# Tuning a helical minibinder against a bacterial nitrogen regulatory protein

The target was a bacterial nitrogen regulatory protein, and the binder was a helical miniprotein of 84 residues.

Target sequence: MAKRYISQAEAAKKLKVSEKVIQEMINSKTFETKMIGKTLKIDEDSLNEWLENLNESEEKMLALKRVTCHFEEYMRPENIFLDFEAENKYDAIRILSEKAKELKLVRDARWLYEVVVAREELISTAIGHGVALLHPRHLHPSKIKTPSILFGRSKNPVDFDAPDNQPVNLFFMLLLHNDKQHLFSLSYISKLIMNPEILEALTTATTPEEIHRCLTVLPEEKSK

Starting binder sequence: MSLDDLVQRLVKIIGRVTRLKRGSGGGDDDDDDVEEAVELLELLIAFLKRVINASEKNKKVMMKIFKDMLDRLEDFIDRVARRR

Folding the sequences together gives this model.
Amino acid sequence: MAKRYISQAEAAKKLKVSEKVIQEMINSKTFETKMIGKTLKIDEDSLNEWLENLNESEEKMLALKRVTCHFEEYMRPENIFLDFEAENKYDAIRILSEKAKELKLVRDARWLYEVVVAREELISTAIGHGVALLHPRHLHPSKIKTPSILFGRSKNPVDFDAPDNQPVNLFFMLLLHNDKQHLFSLSYISKLIMNPEILEALTTATTPEEIHRCLTVLPEEKSK
Amino acid sequence: MSLDDLVQRLVKIIGRVTRLKRGSGGGDDDDDDVEEAVELLELLIAFLKRVINASEKNKKVMMKIFKDMLDRLEDFIDRVARRR
């Protein structure tokens, strides 16, 4: 195949980012480049390979996450708490912190409430689609008995200042021991909540076992 | 926060990890923390590709998650750098 070089403007259009971002990706050696005339151009094959490796990279990461992070073990059926009522976001955090202590995920519900509220006050942990990702700012492995994720669903919508201006009714409280567990769990949860069928099922399911199945079985997603 | 801002942060992290790899002696005396930083960086790069490919509706949600991931990776790399 003959090498083909494209302009930074063409690359920006293809990636749907600004040319400033393309320059920064070039500076980090994301793409092969060549000076052609007075302009730096991008090897189109290297850009296409970068884009096309997405599925293979995700499959490798998901396999690694299942082996090293054991997401299904963090999200046990007893960690699922359905249809509680909360007056506001602080009440929701309090209720879930007390539930975490009841489930023996932490020893101190007041401590958990305080560190999660402190994180929430920096910038809301609501991400949109009716979901909040509650967590402490810092890792606290000595305060958390075992890596766990508590899933909550409120009966009523709760205002959390979400970026899409939708209230929250689905809560993931991340009680993890290290950064690897946390980052892979965020990636995994993002794939769940971007799937509208999974969101619908989480809203309408009636048992913890139904919720657990929705959270631990990813659908196949080749075009989303 | 904008996608440009988030990519700038990731580019800085790439440079930091590259410098940590050079300082560790290239793998014969591997620092497990440096190897973990590389793995987590690869995860964030893959996540950035998902953000770029996301619909406009989903892009905002994914960018917020990406910001949280960047914050945590920066904290991890700060800890690794201090131990060296």

The site centred on a target helix offering hydrophobic L183, F184, L186 and M194, polar S187 and S190, and charged D179, K180 and K191. Loops bearing S124, I127 and H129 lay alongside. The binder's second and third helices covered this surface, and the starting design also reached the target's N-terminal region.

All structures and outcomes described here are computed predictions, untested by experiment. Each mutant was compared with the parent sequence, meaning the best design up to that point.

## R79->H

The takeaway for R79->H was that predicted binding held about steady. R79, in the binder's third helix, had formed a salt bridge with target D179, whereas the shorter, mostly neutral histidine made no stable contact. The bridge seemed dispensable, perhaps because binder R72 also paired with D179. The parent sequence was kept.

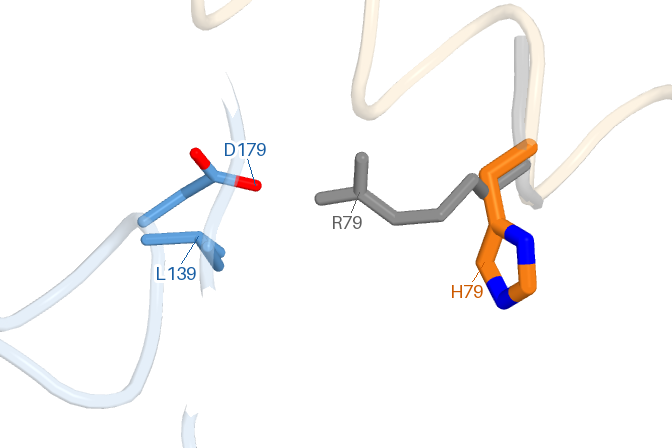
R79->H beside target L139 and D179, with the old side chain gray, the new one orange and target residues blue. In every panel, a dashed line is a polar contact in that particular model; a bond that most other predictions lack is treated as absent in the text.

## I52->W

With I52->W, the complex was predicted to form less readily. I52, in the second helix, had packed against target L15 and W50. Tryptophan kept W50, reached L54 and hydrogen-bonded to the L15 backbone. Elsewhere, binder R50 gained a hydrogen bond to target S187, while binder K64 left target P163. The bulky ring may have fitted less well despite its new contacts, and it was not retained.

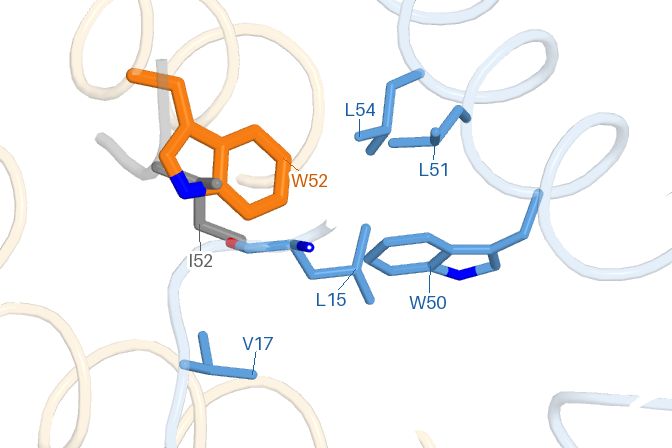
I52->W with target L15, V17, W50, L51 and L54.

## K49->E

For K49->E, the predicted binding was far weaker than that of the parent sequence. K49, in the second helix, had lain against target W50 and L54 and hydrogen-bonded to the W50 backbone. The mutant could not be placed reliably on the target. Glutamate cannot donate that bond and has a shorter hydrocarbon stem, which may explain the loss. Lysine stayed.

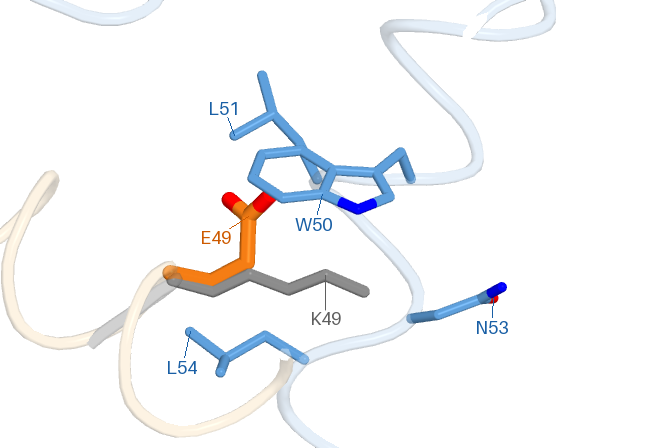
K49->E laid onto the earlier design's pose, with target W50, L51, N53 and L54.

## L43->V

The verdict on L43->V was that predicted binding deteriorated. L43, in the second helix, had packed against target L183 and F184, but the shorter valine reached only F184. Binder L44 and R72 now touched L183, and binder M69 touched target S187, yet these adjustments apparently did not replace leucine's fit. The mutation was dropped.

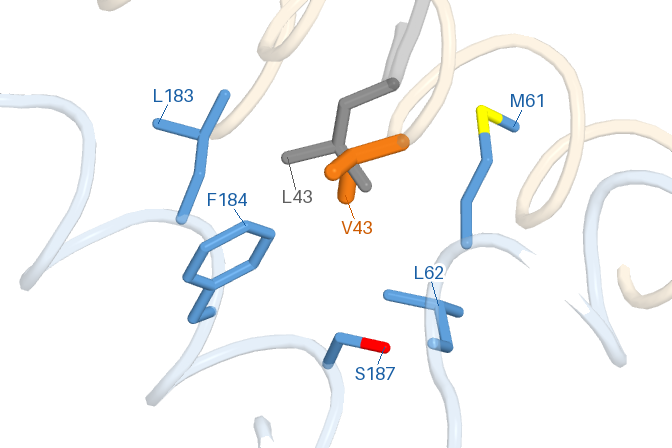
L43->V with target M61, L62, L183, F184 and S187.

## M69->F

Once the binder carried M69->F, its complex was expected to form far less readily. M69, in the third helix, had rested on target L183 and L186, and the mutant had no dependable binding geometry. Both side chains are hydrophobic, so shape probably mattered: methionine can bend where a rigid ring cannot. Methionine was retained.

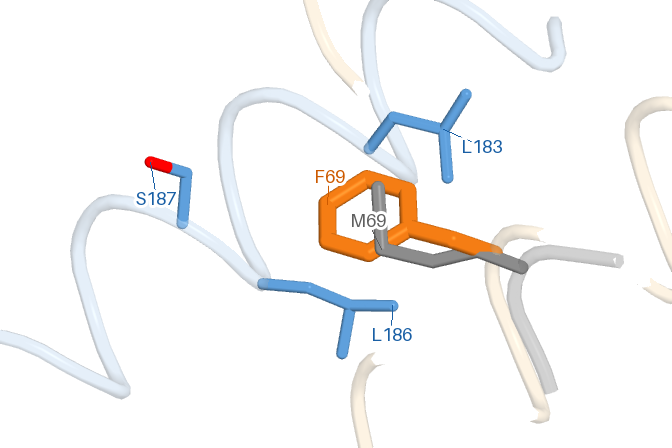
M69->F with target L183, L186 and S187.

## I52->A

I52->A was called much weaker in predicted binding than the parent sequence. No convincing complex emerged, and alanine was probably too small to reproduce the packing against target L15 and W50. Together with the tryptophan mutant, this suggested that a medium-sized hydrophobe suited the position in this parent. Isoleucine remained.

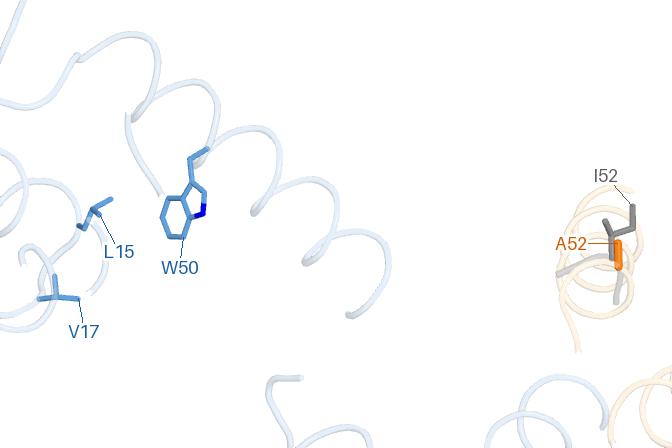
I52->A with target L15, V17 and W50.

## R72->N

The upshot of R72->N was a sharp fall in predicted binding. R72, in the third helix, had formed a salt bridge with target D179, hydrogen-bonded to the P136 backbone, and both packed against and hydrogen-bonded to H182. The mutant's placement was uncertain. Short, neutral asparagine presumably lacked the reach and charge to sustain this network, so arginine was kept.

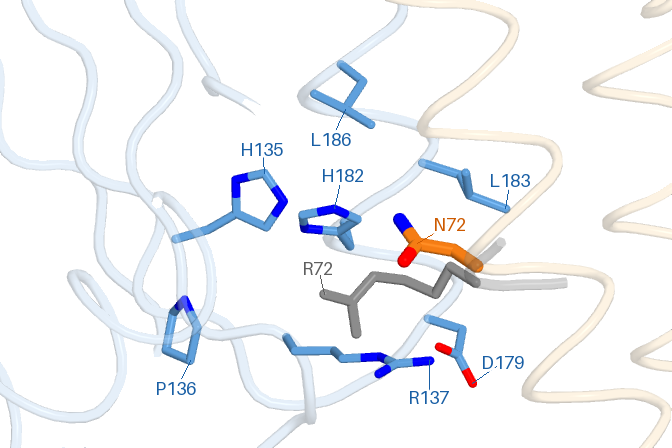
R72->N with target H135, P136, R137, D179, H182, L183 and L186.

## L40->F

With L40->F, the modelled complex formed much less readily. L40, in the second helix, had nestled against target K180, L183 and F184. The mutant found no reliable arrangement, suggesting that this space accommodated leucine but not a larger, flat ring. The parent sequence was unchanged.

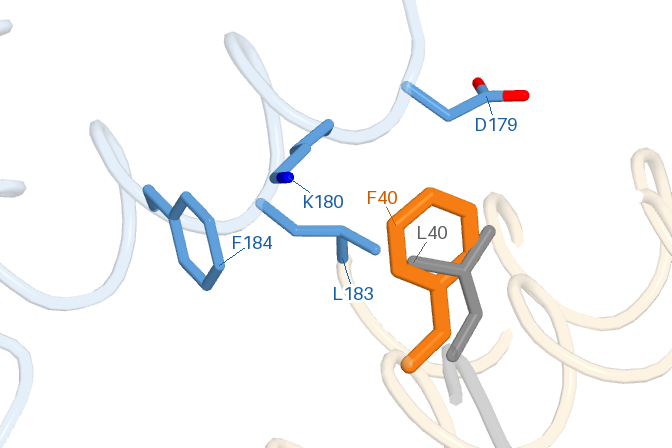
L40->F with target D179, K180, L183 and F184.

## E39->S

For E39->S, computed binding was greatly weakened relative to the parent sequence. E39, in the second helix, had formed a salt bridge with target K180. Serine offers neither the charge nor the length for that pairing, a likely reason why the mutant could not be positioned with confidence. Glutamate stayed.

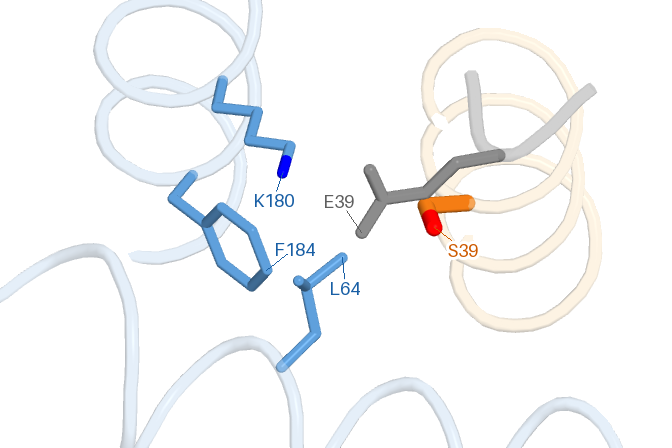
E39->S with target L64, K180 and F184.

## L43->Y

The lesson of L43->Y was that predicted binding deteriorated severely. No trustworthy complex was obtained. Tyrosine may have crowded target L183 and F184 while bringing a hydroxyl into hydrophobic surroundings. Since valine had also fared worse, leucine appeared well matched in size and shape, and it was kept.

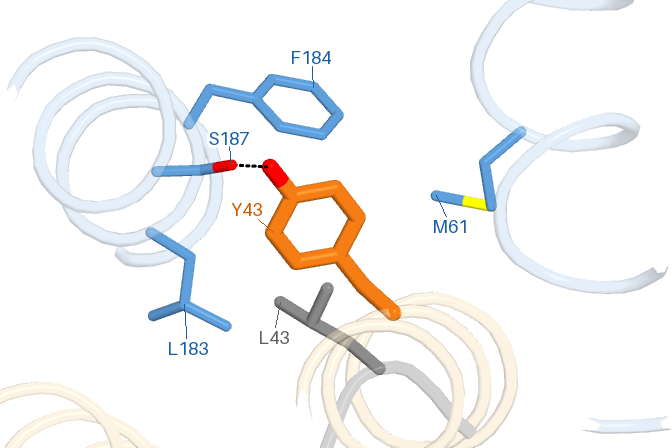
L43->Y with target M61, L183, F184 and S187.

## A46->D

With A46->D, the complex was predicted to form more readily. A46, in the second helix, had only grazed target L54, and aspartate made no lasting target contact. Binder R50 gained a hydrogen bond to the backbone of target S187. In the first helix, binder D4, V7 and V11 lost their contacts with target S18, V21 and E24, respectively. The binder may have sat differently, but the contacts did not clearly explain the gain. This mutant became the parent sequence.

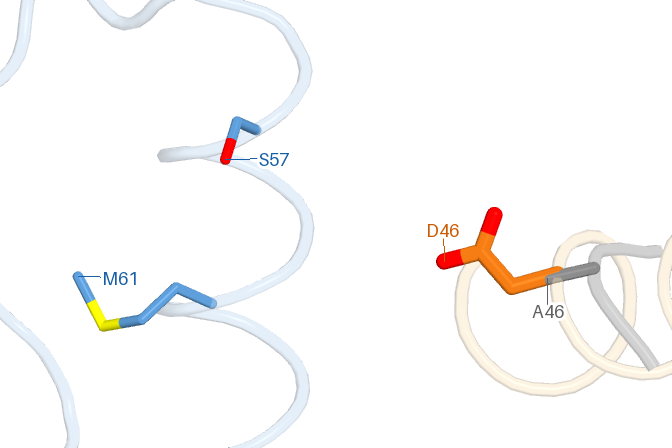
A46->D with target S57 and M61.

## K64->I

K64->I left predicted binding far weaker than in the new parent sequence. K64, in the third helix, had hydrogen-bonded to the backbone of target S124 and packed against I127 and P163. The mutant had no reliable placement. Isoleucine preserves hydrophobic surface but lacks lysine's reach and terminal amine, which these loops probably favored. Lysine was retained.

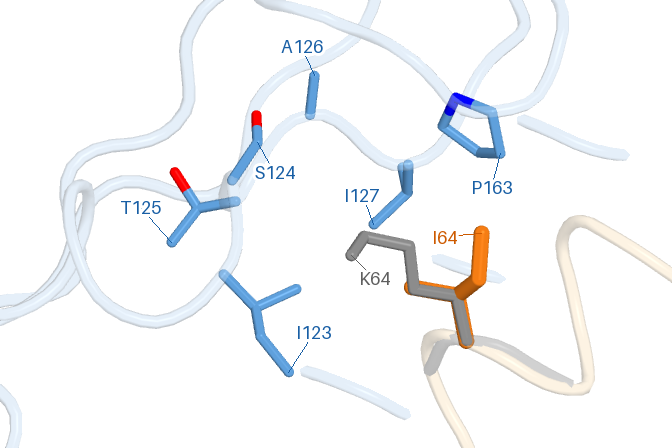
K64->I laid onto the earlier design's pose, with target I123, S124, T125, A126, I127 and P163.

## E36->D

The takeaway for E36->D was that predicted binding improved. E36, in the second helix, had scarcely touched target K180, whereas aspartate formed a salt bridge with it. The charge was unchanged, so the shorter side chain probably held its carboxylate in a better position. The mutation joined A46->D in the parent sequence.

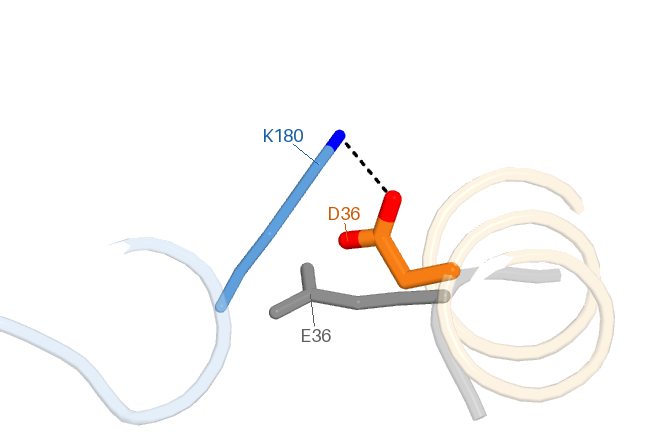
E36->D with target K180.

## E39->F

When the binder underwent E39->F, its complex was expected to form far less readily. In this parent, E39 both paired with target K180 and packed against F184. Phenylalanine merely leaned on K180, and binder L40 and L43 also lost contact with F184, although binder R72 gained a hydrogen bond to the target's P136 backbone. Both serine and phenylalanine had removed the negative charge, suggesting that the salt bridge mattered. Glutamate was kept.

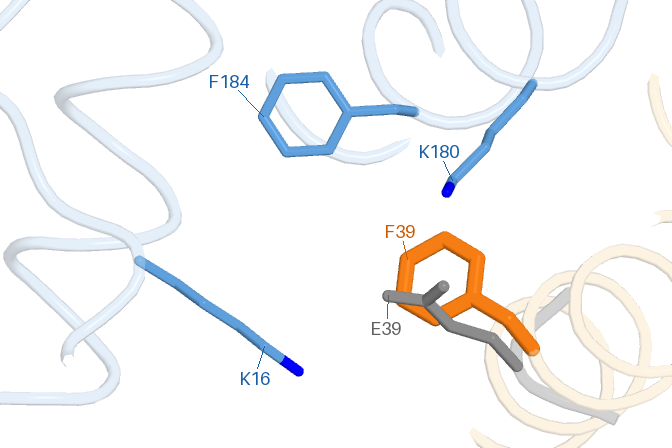
E39->F with target K16, K180 and F184.

## E35->R

For E35->R, predicted binding was essentially unchanged relative to the parent sequence. E35, in the second helix, had only brushed target K16, and arginine made no persistent contact. The position seemed too peripheral for a charge reversal to matter much. The mutation was not carried forward.

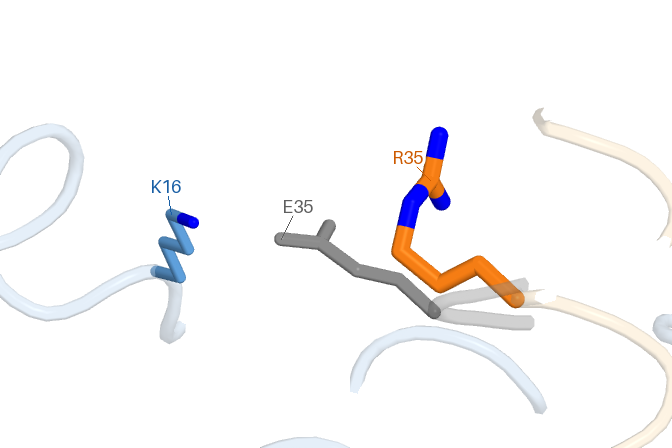
E35->R with target K16.

## V61->A

The verdict on V61->A was that predicted binding improved. V61, in the third helix, had packed against target I127, G128, H129 and M194. Alanine touched only M194, while binder R50 gained a hydrogen bond to target S187. The smaller side chain may have eased crowding against the loop, though the contacts alone did not establish this. The mutation was adopted.

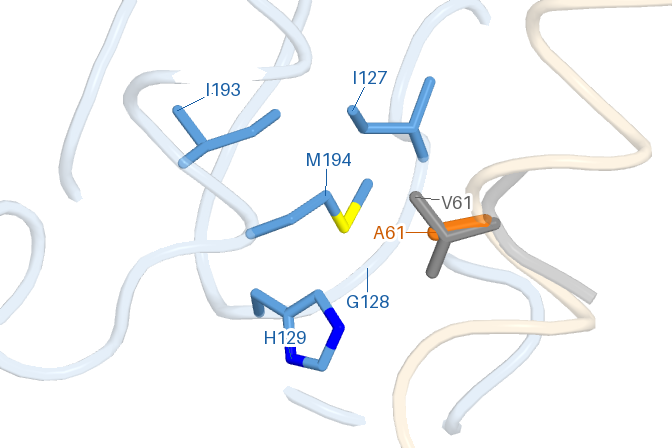
V61->A with target I127, G128, H129, I193 and M194.

## The resulting design

The best design combined A46->D, E36->D and V61->A. It was predicted to bind far better than the starting design, with a confidently modelled interface.

Final binder sequence: MSLDDLVQRLVKIIGRVTRLKRGSGGGDDDDDDVEDAVELLELLIDFLKRVINASEKNKKAMMKIFKDMLDRLEDFIDRVARRR

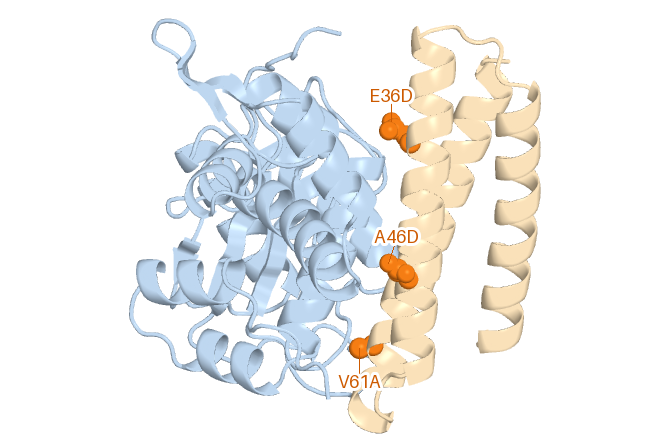
The whole final complex, with the target pale blue, the binder pale orange and side chains that differ from the start as orange spheres.

## What the target wants from a binder

The predictions favored a closely fitted hydrophobic centre: leucine at binder positions 40 and 43 against target L183 and F184, and flexible methionine at 69 against L183 and L186. Aromatic replacements at these positions fared very poorly, and valine at 43 also lost ground. Binder F47, M62 and I65 extended the packing, but were never varied.

Around this centre, the predictions favored aspartate at binder position 36 and glutamate at 39 facing target K180, arginine at 72 for target D179 and H182, and lysine at 64 for the target's loop backbone around S124. Removing the charge at 39, 64 or 72 was costly, whereas positions 35 and 79 tolerated the mutations tried.

Small alanine was preferred at binder position 61, near target M194, and aspartate helped at 46 without a clear direct partner. Binder K49 and I52 were sensitive to mutation early on and so appeared worth preserving, although neither was among the final contacts. Overall, the predictions favored matched shapes and well-placed charges over added bulk.